The target is a type III toxin-antitoxin system toxin of the ToxN/AbiQ family, from Leptotrichiaceae.

Target sequence: MKKDNIKLYLLENQFYIDYQGCSEILNKENRPYVVFLLTLNNLTFAVPLRSNISHKYAIKTVGNKGIDFSKAVVINDRQKYISNKRVLIGSREYQIIMSQKWSITQKMANYIEKYKKALKNNSVPANKNLCNSSSLQYFHAELGIK

Starting minibinder: DKMKALLEKFSNMTESQAIALARSLKRKDGKGAIKALKQAMKDYDAAGDDDLYFNARNLIKLIEEVQ

The two are predicted to dock like this:
Amino acid sequence: MKKDNIKLYLLENQFYIDYQGCSEILNKENRPYVVFLLTLNNLTFAVPLRSNISHKYAIKTVGNKGIDFSKAVVINDRQKYISNKRVLIGSREYQIIMSQKWSITQKMANYIEKYKKALKNNSVPANKNLCNSSSLQYFHAELGIK
Amino acid sequence: DKMKALLEKFSNMTESQAIALARSLKRKDGKGAIKALKQAMKDYDAAGDDDLYFNARNLIKLIEEVQ
């Protein structure tokens, strides 16, 4: 297995500006989300930490917080979009995430495959809902879809 | 079901734990493990158990990669 670079970051304000028209992408431009970076298939993904996740495409951390795969984005320019600002999260949440770095990456890979499978059969309502609610809809070119 | 329990455990392992598991399976009977995992993939695909399907595929790949 190639080395995975799972680290916690903030997105630069420029990311939120460039993606503001993508309603399924989180757009908290005044309070950037904590994201963790992972590499899959030569792509860099930023996967946000969120509160109040109500769906199953996530890994819970503390309480009802978690890492939300359905809001993952592809970072095509790390220098442009990834901030060096200090990330502030609780130590328990940090510890949980760091103990699961590898498994988080594997589960993100599985989510991508679920998305691709659902897209191929999107006449089924559940599959259509998965695709329409996923941030991956904005990254088909990067994912090699179509 | 022993295969389901194995794959659920695998999906939550650290990298070092997952590598150790794959090495153990490879040393014991790597071809037999891959054959059983491929059969499980067929069964999970038919049942619509996507998570177990992908976990089985991932373990096969890891067995093939490790020494």

All structures and binding effects here are computed estimates, which only experiments could confirm.

## Candidate 1: L62->M

Binder L62, in helix 4, grazes target W102. With methionine here, predicted binding is weaker, and the starting design remains the current lead. The variant cannot be placed reliably on the target, leaving the cause unclear.

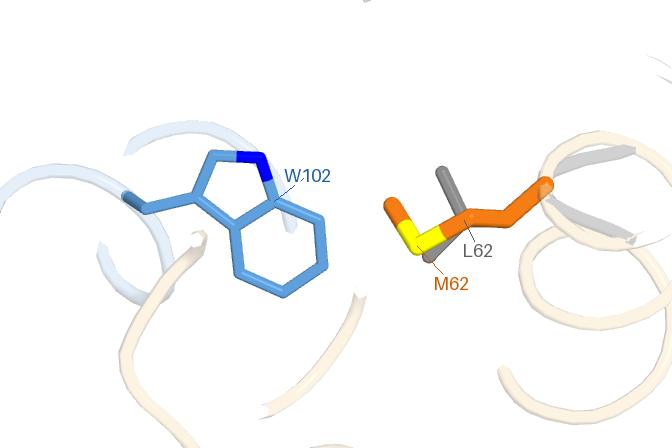
L62->M is overlaid on the earlier pose beside target W102, with the old side chain gray, the new one orange and target residues blue. Only one of the repeated predictions is pictured each time, with dashes for its possible hydrogen bonds; only those that persist from model to model count as bonds in the text.

## Candidate 2: N12->M

In binder helix 1, N12 hydrogen-bonds to target K107. The mutation is computed to be unfavorable, and the binding position becomes uncertain. Methionine is a poor hydrogen-bonding partner for lysine, which may explain the loss.

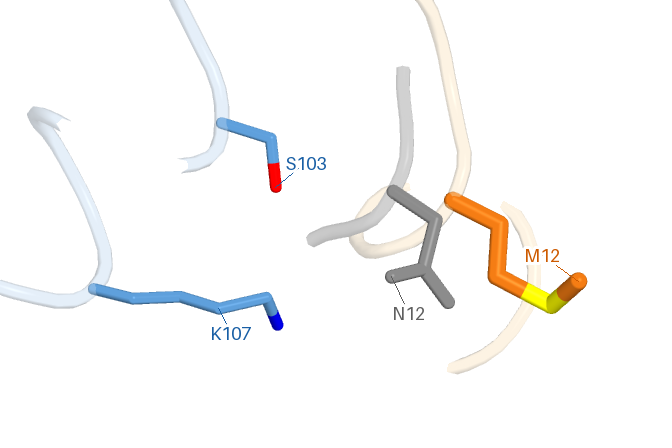
N12->M is shown with target S103 and K107.

## Candidate 3: E65->I

Binder E65, near the end of helix 4, has no lasting contact with the target. The isoleucine variant is expected to be a weaker binder and is set aside. It has no dependable pose, and the contacts offer no explanation.

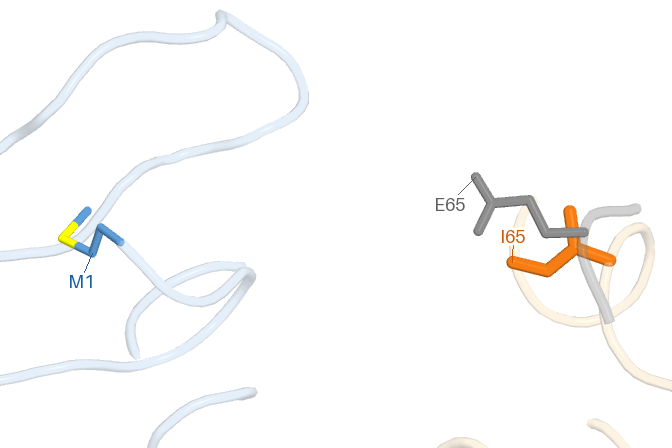
E65->I is shown with target M1.

## Candidate 4: S11->N + N12->T

In helix 1, binder S11 brushes target S103 and K107, while N12 hydrogen-bonds to K107. Predicted binding is weaker for the pair, with no clear docking arrangement. The shorter threonine might not reach the lysine, but either mutation could be responsible.

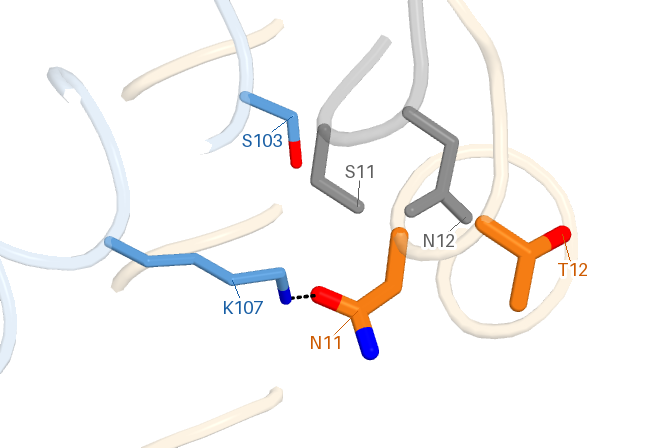
S11->N + N12->T is shown with target S103 and K107.

## Candidate 5: N58->S + L59->V

Binder N58 hydrogen-bonds to target N110, while its helix 4 neighbor L59 makes no regular target contact. The combination is computed to be unfavorable, and its placement is doubtful. Serine may be too short for the bond, or valine may suit the helix less well than leucine.

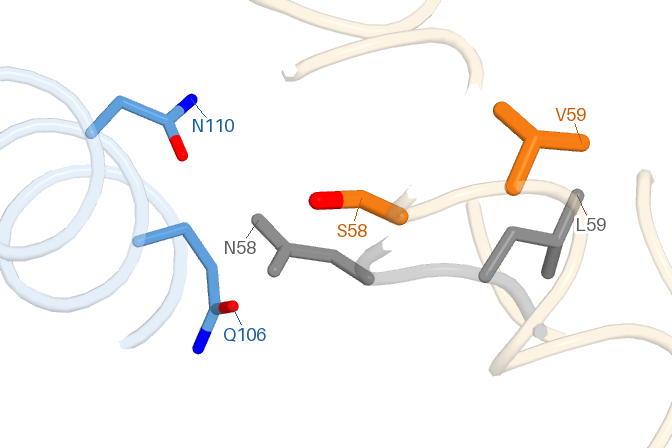
N58->S + L59->V is shown with target Q106 and N110.

## Candidate 6: F10->M

Binder F10, in helix 1, rests against target W102. Methionine makes predicted binding much weaker. No reliable complex emerges, but a flexible chain plausibly substitutes poorly for a flat ring against tryptophan.

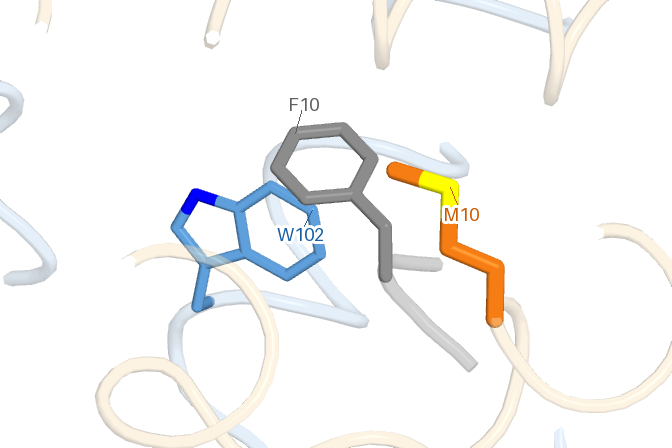
F10->M is shown with target W102.

## Candidate 7: F10->Y

This mutation adds a hydroxyl to the binder ring that meets target W102. The candidate is expected to be a weaker binder, so the starting design is still the current lead. The pose is uncertain, yet the penalty is smaller than for methionine, suggesting that the ring helps and the polar group fits poorly.

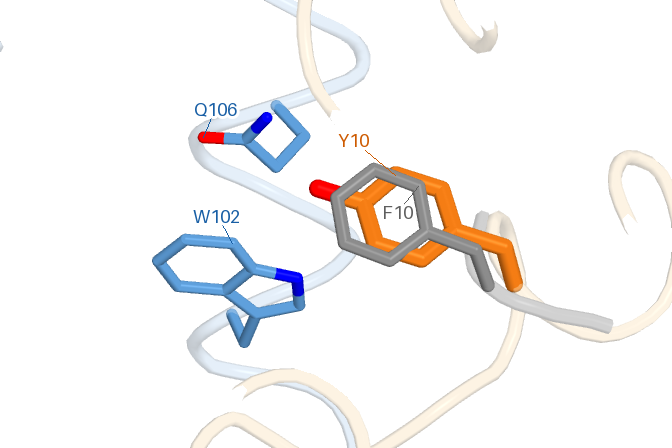
F10->Y is shown with target W102 and Q106.

## Candidate 8: E15->D + N55->I

Binder E15, at the start of helix 2, lies against target W102, and N55 in helix 4 hydrogen-bonds to target N110. Predicted binding is much stronger, and this candidate becomes the current lead.

D15 nestles against target S99, Q100 and W102. Its backbone hydrogen-bonds to that of S99, and it also bonds to the backbone of target K101, W102 and S103. I55 makes no persistent target contact. Elsewhere, the binder's S11 backbone bonds to target K107, T14 meets target S99 and I19 meets target M1. Binder N12 and N58 lose their hydrogen bonds, and A18 leaves target W102.

Aspartate is well suited to accepting hydrogen bonds from the exposed backbone NH groups at the start of a helix, and it probably caps the target helix in this way. This candidate alone cannot divide the credit between the two mutations.

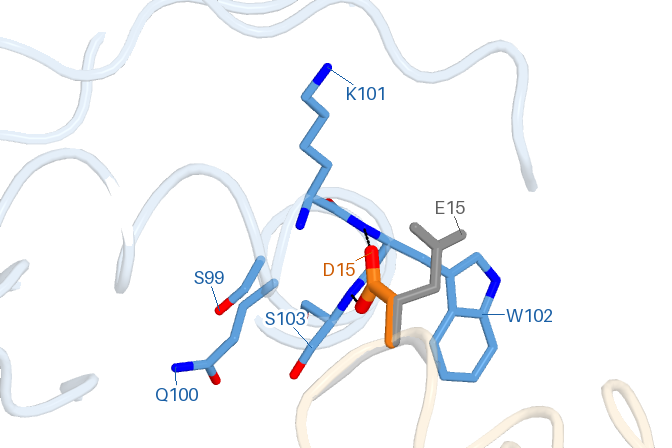
E15->D is shown with target S99, Q100, K101, W102 and S103, the old binder overlaid on the new pose.

## Candidate 9: D51->L

In the current lead, helix 4 residue D51 lies against target K56 and forms salt bridges with both K56 and K114. Leucine is computed to be highly unfavorable, and the docking becomes unreliable. The likely cause is that an uncharged side chain cannot pair with either lysine.

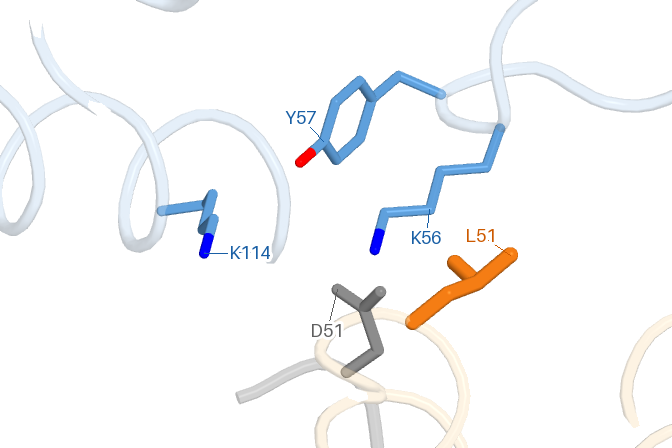
D51->L is shown with target K56, Y57 and K114.

## Candidate 10: F54->L + L62->G

In binder helix 4, F54 lies across target N110, E113 and K114, while L62 now sits against target M1 and W102. The double mutant is expected to be a much weaker binder and is dropped.

L54 keeps the same partners, but G62 only skims M1. Binder D50 loses its salt bridge to target K114, although D15 gains contact with target K101. Glycine removes a hydrophobic side chain and tends to destabilize helices, making it a likely culprit, but the smaller residue at 54 may also contribute.

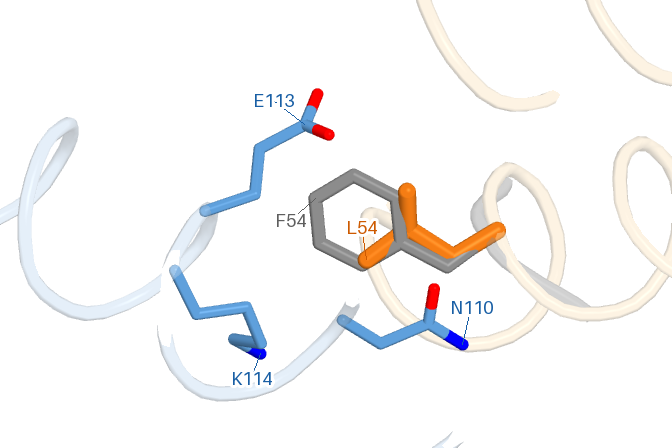
F54->L is shown with target N110, E113 and K114.

## Candidate 11: L62->M + E65->I

Binder L62 contacts target M1 and W102, and E65, a turn further along helix 4, just reaches M1. Together the mutations are computed to be favorable, giving a new current lead.

M62 keeps both partners, I65 settles against M1, and binder R57 gains a hydrogen bond to target N110. Each mutation was unfavorable alone in the starting design. The pose adopted since candidate 8 may offer them a useful hydrophobic patch, or they may depend on each other.

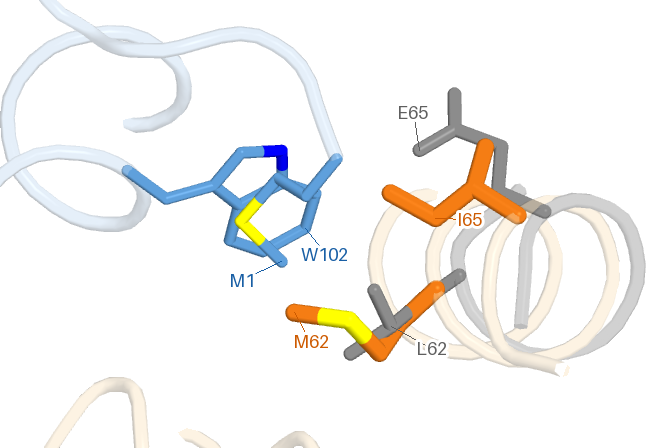
L62->M + E65->I is shown with target M1 and W102.

## Candidate 12: D15->E + I65->K

Binder D15 holds the target backbone from S99 to S103, and I65 leans on target M1. With both replaced, predicted binding is much weaker.

The pose shifts. E15 retains only contact with target W102, which binder A18 also meets again, and K65 has no consistent partner. Binder S11, T14 and R57 lose their links to target K107, S99 and N110, respectively. Losing the backbone bonds probably matters, though a hydrophobic contact disappears too.

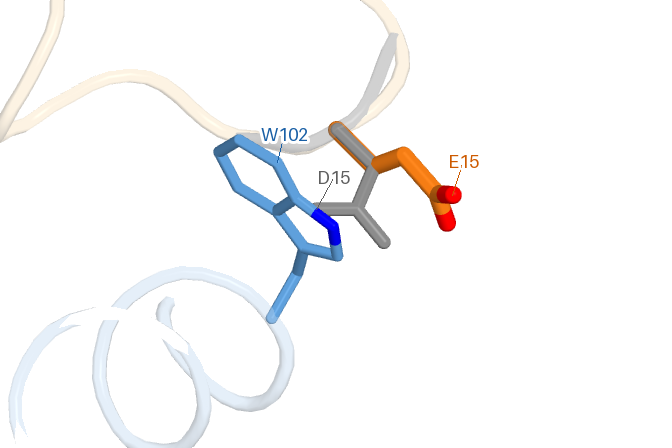
D15->E is shown with target W102, the old binder overlaid on the new pose.

## Candidate 13: M62->F

Binder M62 sits against target M1 and W102. Phenylalanine here is expected to give a much weaker binder. F62 touches the same residues, and binder D15 even gains a hydrogen bond to target S103, so the contacts do not explain the result. A rigid ring may fit this space less well than a flexible chain.

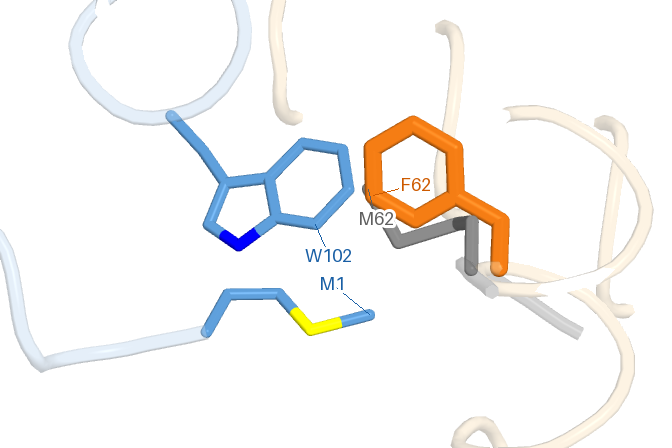
M62->F is shown with target M1 and W102.

## Candidate 14: S16->A

Binder S16, in helix 2, does not engage the target consistently. Predicted binding is essentially unchanged, and candidate 11 stays the current lead. A16 is also out of contact, which probably explains the tolerance, although binder D50 loses its salt bridge to target K117.

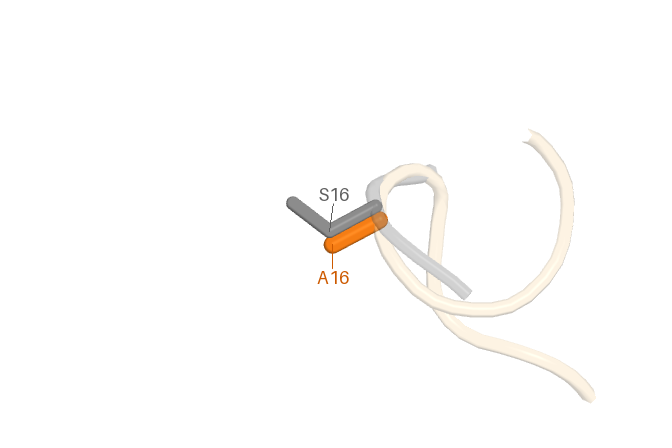
S16->A is shown with no target residue close enough to draw.

## Candidate 15: D1->S

D1 lies in the loop at the binder's N terminus and has no regular target partner. The mutation is computed to be about neutral and is not kept. Serine likewise stays clear of the target, and a new contact between binder N58 and target Q106 brings no evident benefit.

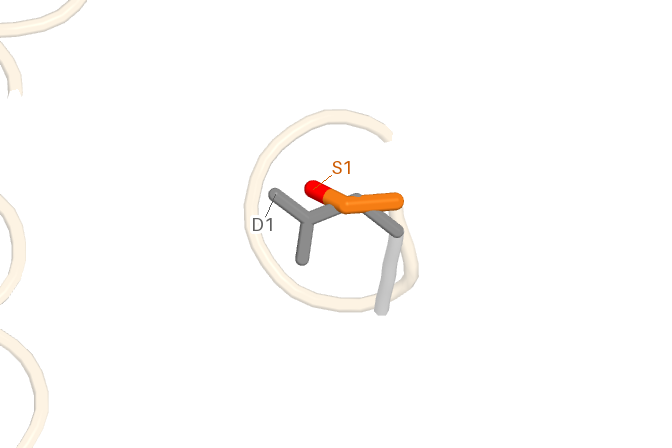
D1->S is shown with no target residue near enough to draw.

## Candidate 16: D15->E + I55->Q

Binder D15 bonds to the target backbone around W102, whereas I55 in helix 4 has no stable target contact. The pair is computed to be strongly unfavorable, and no trustworthy pose is found. Sharing D15->E with candidate 12 points toward position 15, though glutamine's effect is not separated.

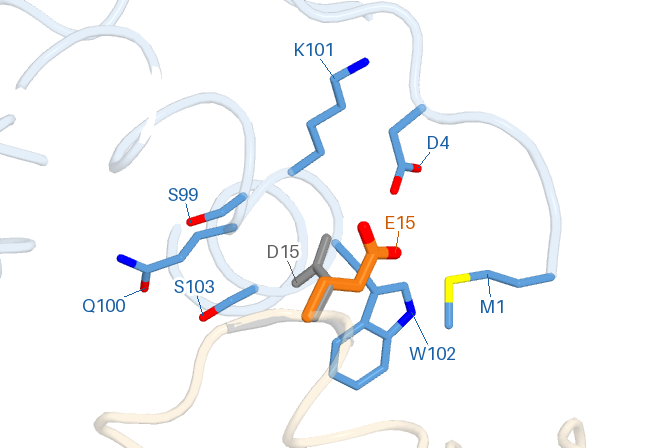
D15->E is overlaid on the earlier pose, with target M1, D4 and S99 through S103.

## Candidate 17: Y53->Q

Binder Y53, in helix 4, makes no sustained contact with the target. The glutamine variant is expected to be a stronger binder and becomes the current lead.

Q53 lightly touches target K117. Binder N58 gains contact with target Q106, while R57 loses its hydrogen bond to target N110. A smaller polar residue may sit more comfortably near the lysine, but these modest changes do not clearly explain the gain.

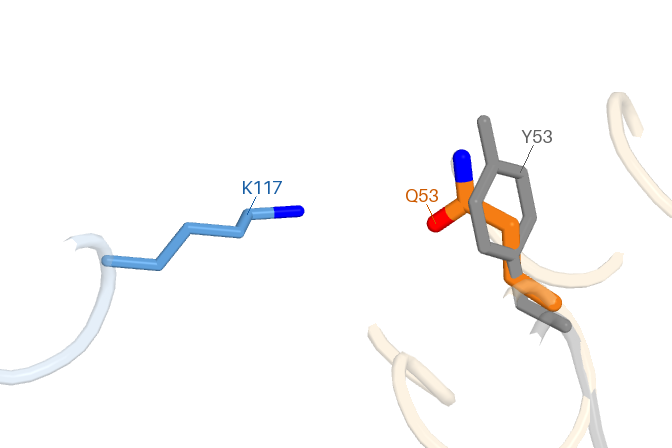
Y53->Q is shown with target K117.

## Candidate 18: N58->H

In the current lead, binder N58 rests against target Q106. Histidine makes predicted binding much weaker.

H58 touches both Q106 and W102 of the target, but binder F10 loses W102, K61 loses its hydrogen bond to Q106, and D50 no longer lies against target K117. The bulkier ring appears to gain its contact by disturbing others.

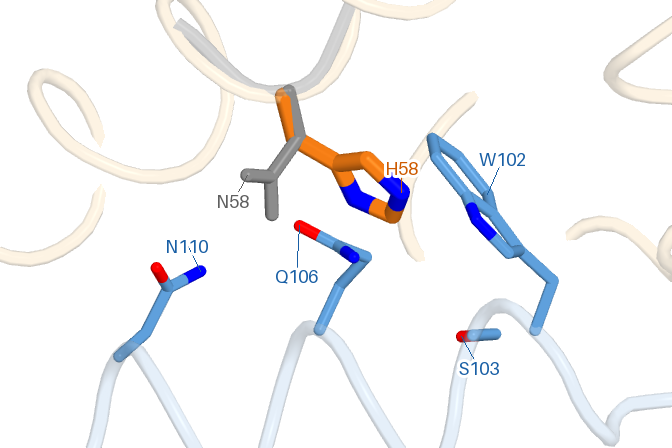
N58->H is shown with target W102, S103, Q106 and N110.

## Candidate 19: D15->E

Binder D15, bonded to the target backbone at S99 and K101 through S103, is lengthened by one methylene group. This single mutation is computed to be very unfavorable and is discarded.

E15 keeps only its contact with target W102, while binder T14 and N58 lose target S99 and Q106. New links from binder D45 and Q53 to target K117 do not compensate. Since the charge is unchanged, side-chain length is the likely issue, which supports a major role for aspartate in candidate 8.

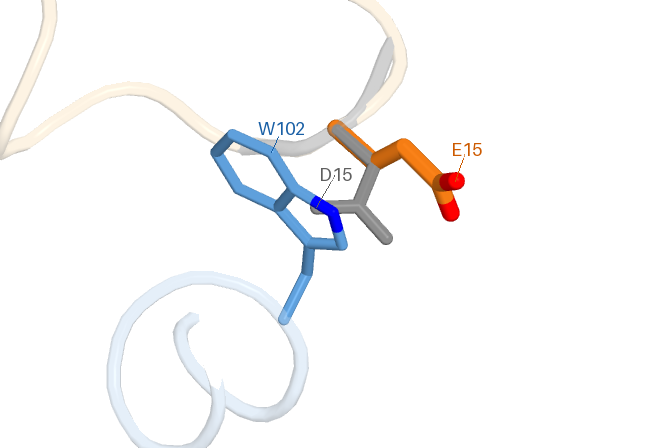
D15->E is shown beside target W102, with the old binder overlaid on the new pose.

## The resulting design

Candidate 17 is the best overall, carrying E15->D + Y53->Q + N55->I + L62->M + E65->I. Its interface is modelled with confidence, and its predicted binding is much stronger than that of the starting design.

Final sequence: DKMKALLEKFSNMTDSQAIALARSLKRKDGKGAIKALKQAMKDYDAAGDDDLQFIARNLIKMIEIVQ

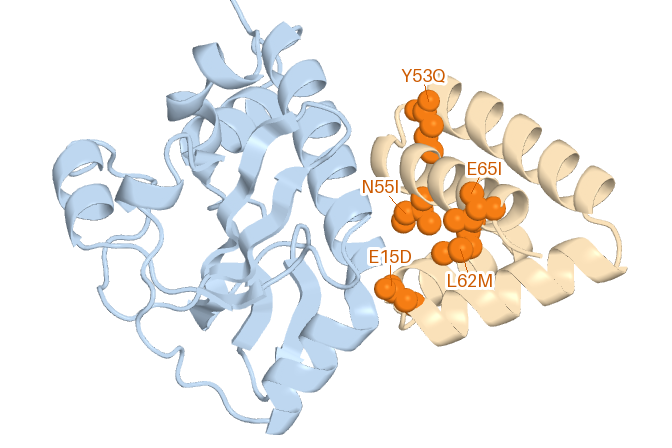
The final complex shows the target in pale blue and the binder in pale orange, with side chains that differ from the start as orange spheres.

## What the target wants

The predictions most clearly favor aspartate at binder position 15, where a short acidic side chain can meet the target backbone from K101 to S103. Binder T14 and the S11 backbone flank it, contacting target S99 and K107.

Around target W102, they favor phenylalanine at binder position 10 and a flexible hydrophobic residue at 62. Methionine there helps when introduced with I65 into the D15 design, although I65's contact with target M1 is not a firm feature of the final model.

Along binder helix 4, the favored design pairs acidic D50 with target K114 and K117, and D51 with target K56 and K114. F54 covers target N110, E113 and K114, R57 forms a salt bridge with target E113, and N58 and K61 meet target Q106. Glutamine is preferred to tyrosine at 53, while positions 1 and 16 tolerate the small substitutions tried.

The predictions argue against glutamate at 15, methionine or tyrosine at 10, leucine in place of the charge at 51, and rings at 58 or 62. They also disfavor shrinking F54 and L62 together.